# A nanobody against the helices of archaeal prefoldin beta

The target is prefoldin subunit beta from Archaea: MVELNLTPHLQEKLEQAQKLQGELEVIVAQRYQLEVSLKEVEKSLEELEKVGDDAPIYKHVGSILVRAKSKDEVKKELEEKKEMLELRIKAVQRQQELLQKKYEEIQREFAAAYGGGAVSG

The starting binder is a nanobody: EVQLVESGGGLVQPGGSLRLSCTTSTSLSNLFRTGWYRQAPGKQRELVASIGARGRTDYADSMKGRFTISRDNARNTVFLEMNNLTTEDTAVYYCNALEPGPFGEYYNYWGQGTQVTVSS

Co-folded model of the target and the binder:
Amino acid sequence: MVELNLTPHLQEKLEQAQKLQGELEVIVAQRYQLEVSLKEVEKSLEELEKVGDDAPIYKHVGSILVRAKSKDEVKKELEEKKEMLELRIKAVQRQQELLQKKYEEIQREFAAAYGGGAVSG
Amino acid sequence: EVQLVESGGGLVQPGGSLRLSCTTSTSLSNLFRTGWYRQAPGKQRELVASIGARGRTDYADSMKGRFTISRDNARNTVFLEMNNLTTEDTAVYYCNALEPGPFGEYYNYWGQGTQVTVSS
């Protein structure tokens, strides 16, 4: 297999691109986990609306179940959790865009370095 | 990172009013909470009021009815309207913002503070 003949500068950029790829994989996995969590909270809110105001509601606190004071208390907690998850997803999206932009800059550097051959056309 | 710039402090007579402003370097819709704390000489910093990304407000019990927090999303600015001021309201007022990060972090930002002095 023929290797590219890389300058020290371009070899450093290749290493940076590999690191960015790893960081992109991590941020994409985090986005997926947050989106799953958001769907779970949304489902919980949907099911909570089906429960009567006087029905007992229990929530997990670690390994135990604790009776909630009211349906409204649980709804408020879930809505706050939903809001926090939505904000974290926005933060993840911004970081993903930043990493992709950096990766694209490196791709352009390689195109400039190796795309400068004569073109008949 | 989020920068917070306060303005609007000053000297006012008892019974008077002031409006504090805090301009943020990011959209207010990216912040879980933005609000105001104050610190009088010799006292601990205490919450005055806060406002959430969707507009939910919280007030310390002692400020309710006299102080109003509001926001202008287009200008990235949070306001504190302070009415019927007394000498007990004399303090440095700090803008505060809480930003959630991608991996469960919380970034807690403070402004430099603006002095409010209530004196006859």

The site is helical. Target Met84 and Leu87 form a hydrophobic centre, which continues through Ala91 and Val92 to Val26 and Ile27 on a neighbouring helix. Around it, the target offers acidic Glu80, Glu83 and Glu86 and basic Arg88, Lys90 and Arg94. The nanobody covers the nonpolar strip with Phe32 from CDR1 and Pro100, Pro102, Phe103 and Tyr106 from CDR3, while CDR2 faces the acids.

Numbering is sequential along each chain, with no antibody scheme. Every structure and outcome here is computed, and none comes from a binding measurement. Each design is built on, and compared with, the best so far, called the parent.

## The hydrophobic centre and its rim

The first design pairs R54T in CDR2 with P100W in CDR3, and predicted affinity falls sharply. In the parent, Arg54 forms a salt bridge with target Glu86, and Pro100 nestles against target Met84, Leu87 and Arg88. The variant cannot be placed reliably, so an oversized indole and a lost charge are only possible causes.

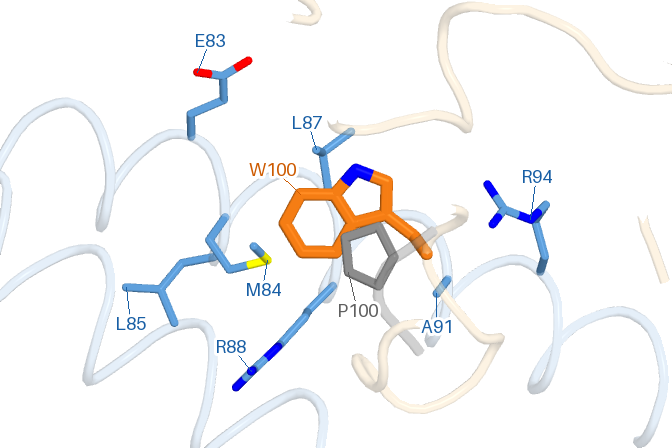
P100W is overlaid on the parent's pose near target Met84, Leu87 and Arg88, with the old side chain gray, the new one orange and target residues blue. Only one of the repeated predictions is pictured each time, with dashes for its possible hydrogen bonds; only those that persist from model to model count as bonds in the text.

With N30S in CDR1 and Y106F in CDR3, the modelled interaction gets weaker. The parent's Asn30 hydrogen-bonds to target Arg94, and its Tyr106 leans on target Met84. Serine may be too short for that bond, but there is no dependable pose to check.

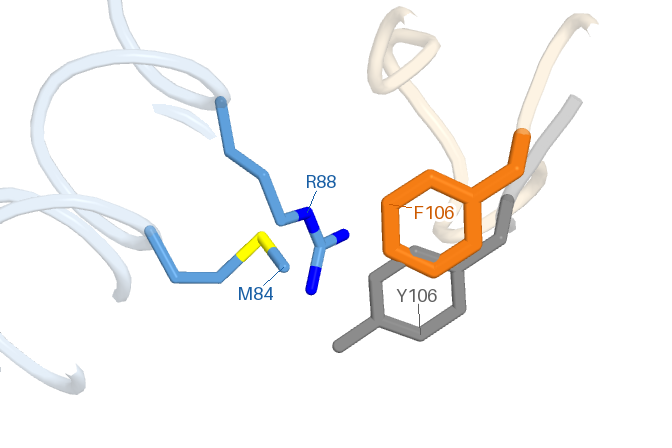
Y106F is shown with target Met84 and Arg88.

Combining P100N and G101S in CDR3 is expected to reduce affinity greatly. The proline sits on the hydrophobic centre, whereas the glycine only grazes target Arg88 and Ala91. No clear binding mode emerges; the new polar pair plausibly changes the loop's shape and gives up nonpolar contact.

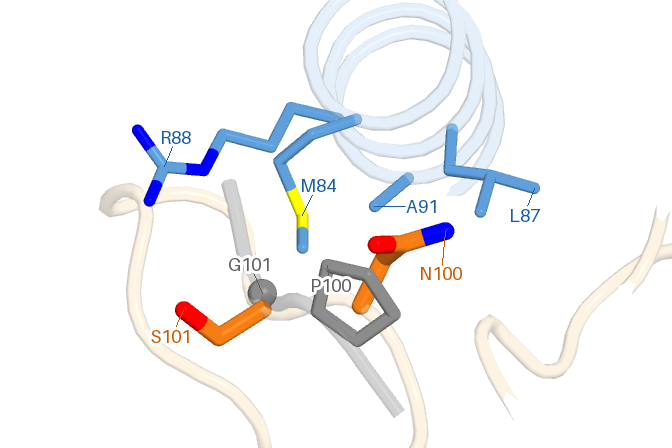
P100N and G101S are overlaid on the parent's pose beside target Met84, Leu87, Arg88 and Ala91.

Next come N30D and, in CDR2, G52L, and predicted affinity falls. Aspartate might seem a natural partner for target Arg94, and the parent's Gly52 has no steady contact to lose. With the variant's placement uncertain, the contacts do not explain this result.

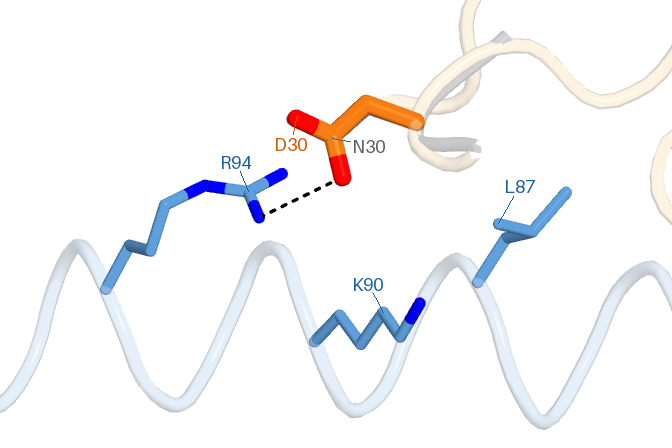
N30D is shown with target Leu87, Lys90 and Arg94.

Two CDR1 substitutions, S29Y and F32V, make the modelled interaction much weaker. Binder Ser29 merely brushes target Leu87 and Lys90, but Phe32 lies across target Glu83, Met84 and Leu87. Valine probably cannot fill that space, although without a trustworthy pose the bulky tyrosine remains a suspect too.

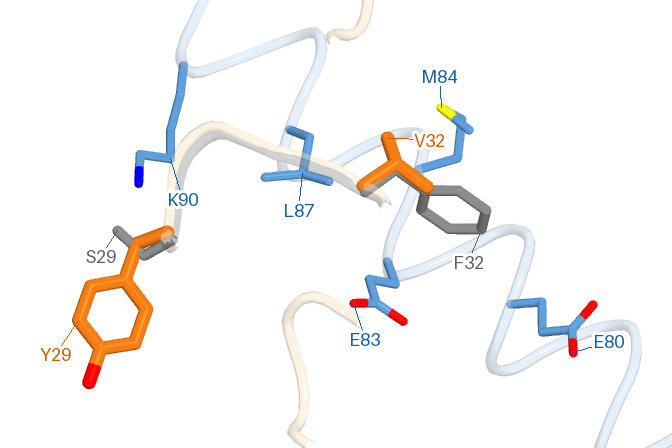
F32V and S29Y are overlaid on the parent's pose near target Glu83, Met84, Leu87 and Lys90.

With F32W alone, predicted affinity rises. The larger ring touches the same target residues, Glu83, Met84 and Leu87, and may cover them more fully. Nearby, binder Arg54 trades its salt bridge to target Glu86 for bridges to Glu79 and Glu83. This design replaces the starting nanobody as the parent.

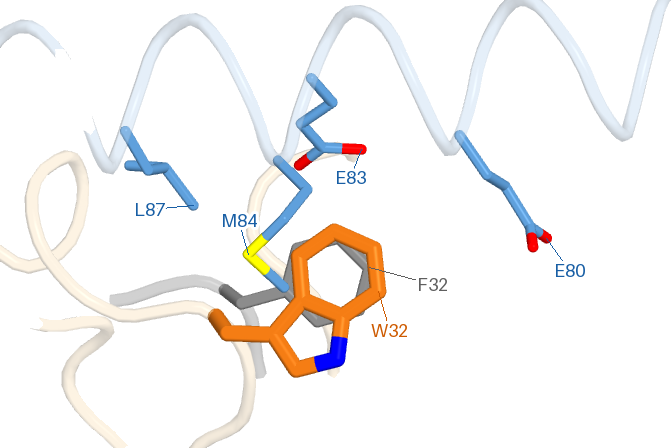
F32W is shown with target Glu80, Glu83, Met84 and Leu87.

## CDR3 and the basic side of the site

R54S together with P102L lowers predicted affinity steeply. The parent's Arg54 pairs with the target's acids, while Pro102 rests against target Ile27, Ala91 and Val92 and makes a backbone hydrogen bond to target Gln30. The variant's position is unresolved, but losing the proline may loosen a turn that presents those contacts.

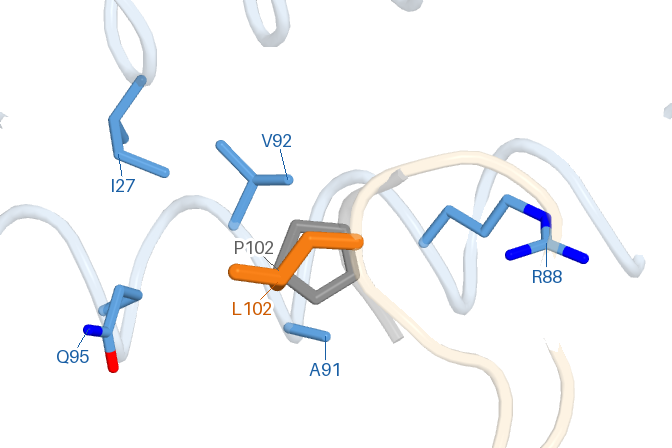
P102L is shown with target Ile27, Ala91 and Val92.

The modelled interaction gets far weaker with W32L and G104P. In the parent, Trp32 covers the hydrophobic centre and the Gly104 backbone hydrogen-bonds to target Arg88. No convincing complex results. Leucine offers less surface and proline restricts the backbone, so either could be responsible.

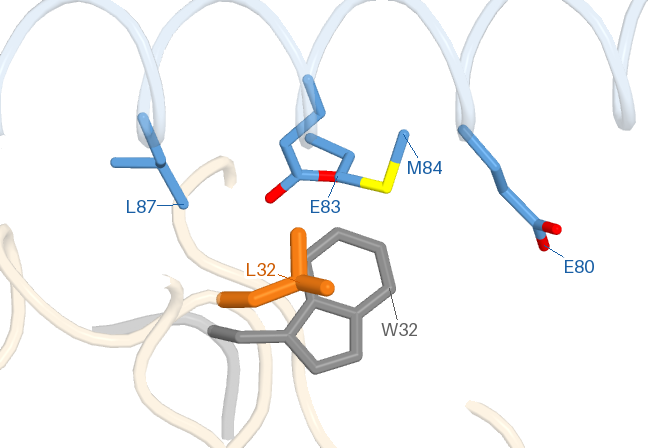
W32L is shown with target Glu80, Glu83, Met84 and Leu87.

For L31G in CDR1 with E105R in CDR3, the predicted loss of affinity is large. Binder Leu31 hardly reaches target Leu87, and the Glu105 backbone bonds to target Arg88. Lacking a reliable pose, we can only suppose that glycine destabilizes CDR1 or that the new arginine repels Arg88.

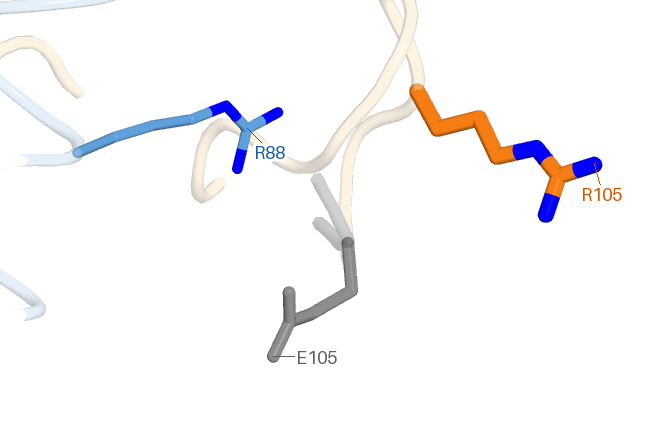
E105R is overlaid on the parent's pose beside target Arg88.

N30K with G104Y leaves predicted affinity about the same. The parent's Asn30 hydrogen-bonds to target Lys90 and Arg94; lysine instead lies against Arg94, close to a like charge. Binder Tyr104 keeps the backbone bond to target Arg88, so that bond does not require glycine. Among several shifts elsewhere, binder Arg33 gains a salt bridge to target Glu80 while Arg54 loses its bridge to target Glu79. Gains and losses may cancel, and the parent stays.

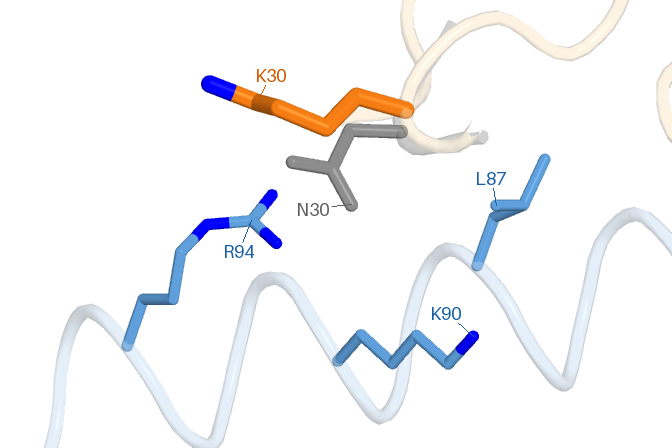
N30K is shown with target Leu87, Lys90 and Arg94.

## The charged flanks and the centre between them

A design carrying R54L and G101D is expected to have little effect on affinity. Binder Leu54 gives up the arginine's salt bridges but still lies against target Glu79, Glu80 and Glu83. Binder Asp101 keeps the glycine's backbone bond to target Arg88 and adds a salt bridge, which may compensate. Arg54 is thus replaceable in this setting, though neither substitution is carried forward.

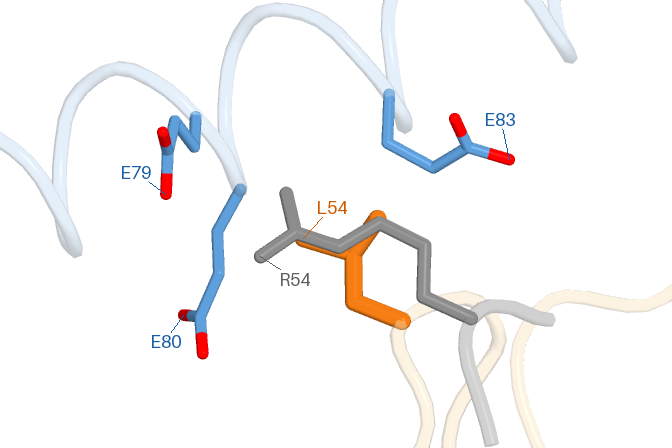
R54L is shown with target Glu79, Glu80 and Glu83.

When N30Q accompanies W32L, predicted affinity drops a long way. The original side chains supply hydrogen bonds to target Lys90 and Arg94 and an aromatic cover for the centre; their replacements cannot be located with confidence. Both Leu32 designs fare badly, which suggests a need for the ring, although neither isolates it.

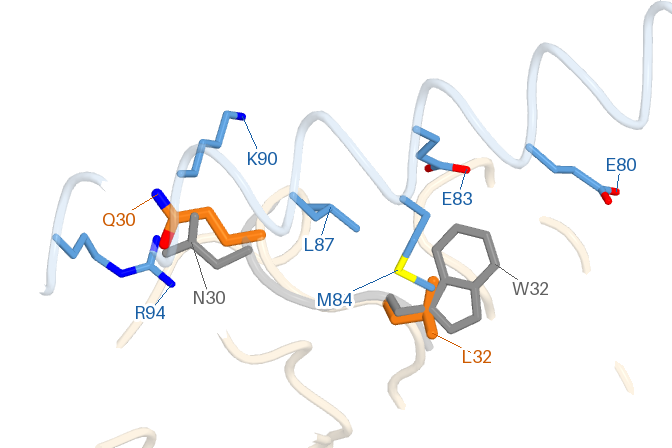
W32L and N30Q are shown with target Met84, Leu87, Lys90 and Arg94.

W32F and Y106E make the modelled interaction stronger. The restored Phe32 touches the same target residues as tryptophan, while Glu106 exchanges the tyrosine's contact with target Met84 for a salt bridge to target Arg88. Binder Arg54 and Glu99 lose their bridges to target Glu79 and Arg94, respectively. This new parent differs from the start only by Y106E, so its advantage over the start belongs to that substitution, probably through charge complementarity.

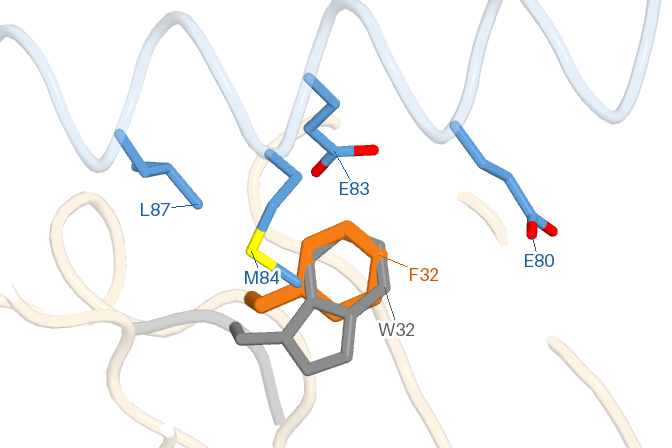
W32F is shown with target Glu80, Glu83, Met84 and Leu87.

Introducing G52R and E106N is expected to enhance affinity. Where glycine scarcely meets target Glu83, binder Arg52 forms salt bridges with both target Glu80 and Glu83. Binder Asn106 holds target Arg88 through a hydrogen bond in place of the salt bridge. The new ion pairs are an attractive explanation, but the two substitutions are not tested separately. Both are kept.

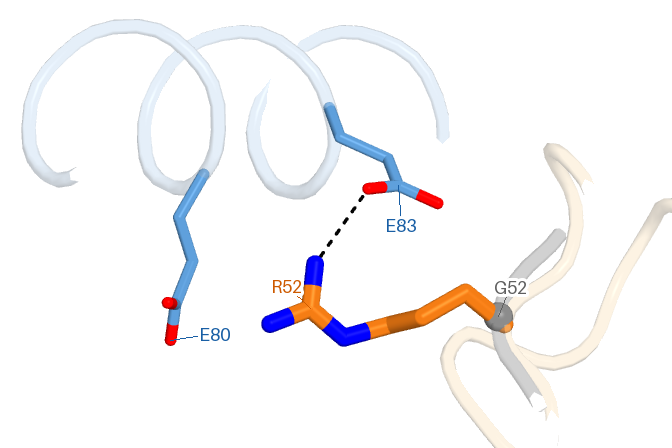
G52R is shown with target Glu80 and Glu83.

With N30D and P100V, predicted affinity falls. Binder Val100 touches target Met84, Leu87 and Arg88 just as proline does. Binder Asp30 gains a salt bridge to target Lys90 but lets go of Arg94. Hydrogen bonds from binder Ser29 to target Lys90 and from the binder's Glu105 backbone to target Arg88 also vanish, perhaps because both loops shift. The parent is retained.

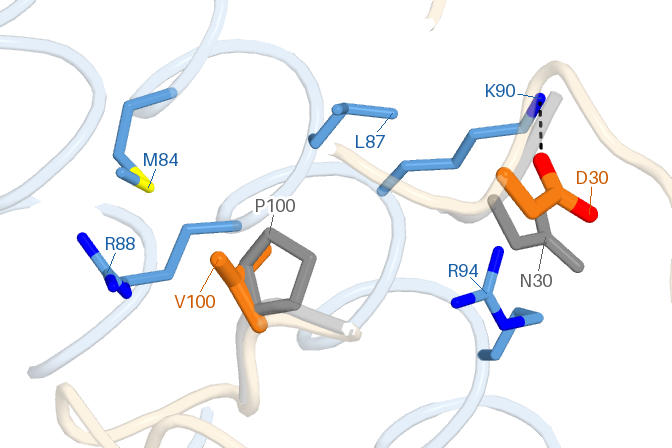
P100V and N30D are shown with target Met84, Leu87, Arg88, Lys90 and Arg94.

## The whole interface

The best design overall carries G52R and Y106N relative to the start: EVQLVESGGGLVQPGGSLRLSCTTSTSLSNLFRTGWYRQAPGKQRELVASIRARGRTDYADSMKGRFTISRDNARNTVFLEMNNLTTEDTAVYYCNALEPGPFGENYNYWGQGTQVTVSS

Its modelled interaction is far stronger than the starting nanobody's, although confidence in the interface is only moderate.

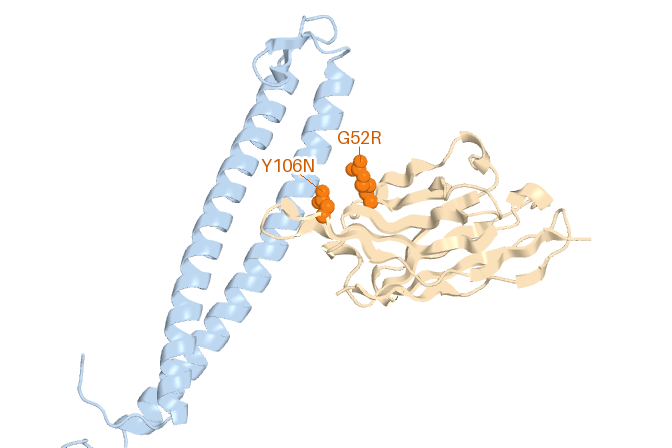
The final complex has the target in pale blue and the binder in pale orange, with side chains that differ from the start as orange spheres.

The predictions favor an aromatic residue at binder position 32 and proline at 100 over target Met84 and Leu87. Binder Pro102 and Phe103 extend that cover toward the neighbouring helix, though Phe103 is never varied. On the flanks, the preferred designs have arginine at 52 facing target Glu80 and Glu83, asparagine at 30 facing target Lys90 and Arg94, and asparagine or glutamate at 106, which joins the CDR3 backbone in holding target Arg88.

The predictions argue against aliphatic residues at binder position 32, replacing either CDR3 proline, or placing proline at 104 or arginine at 105. Each of these warnings comes from paired substitutions, so each remains an inference.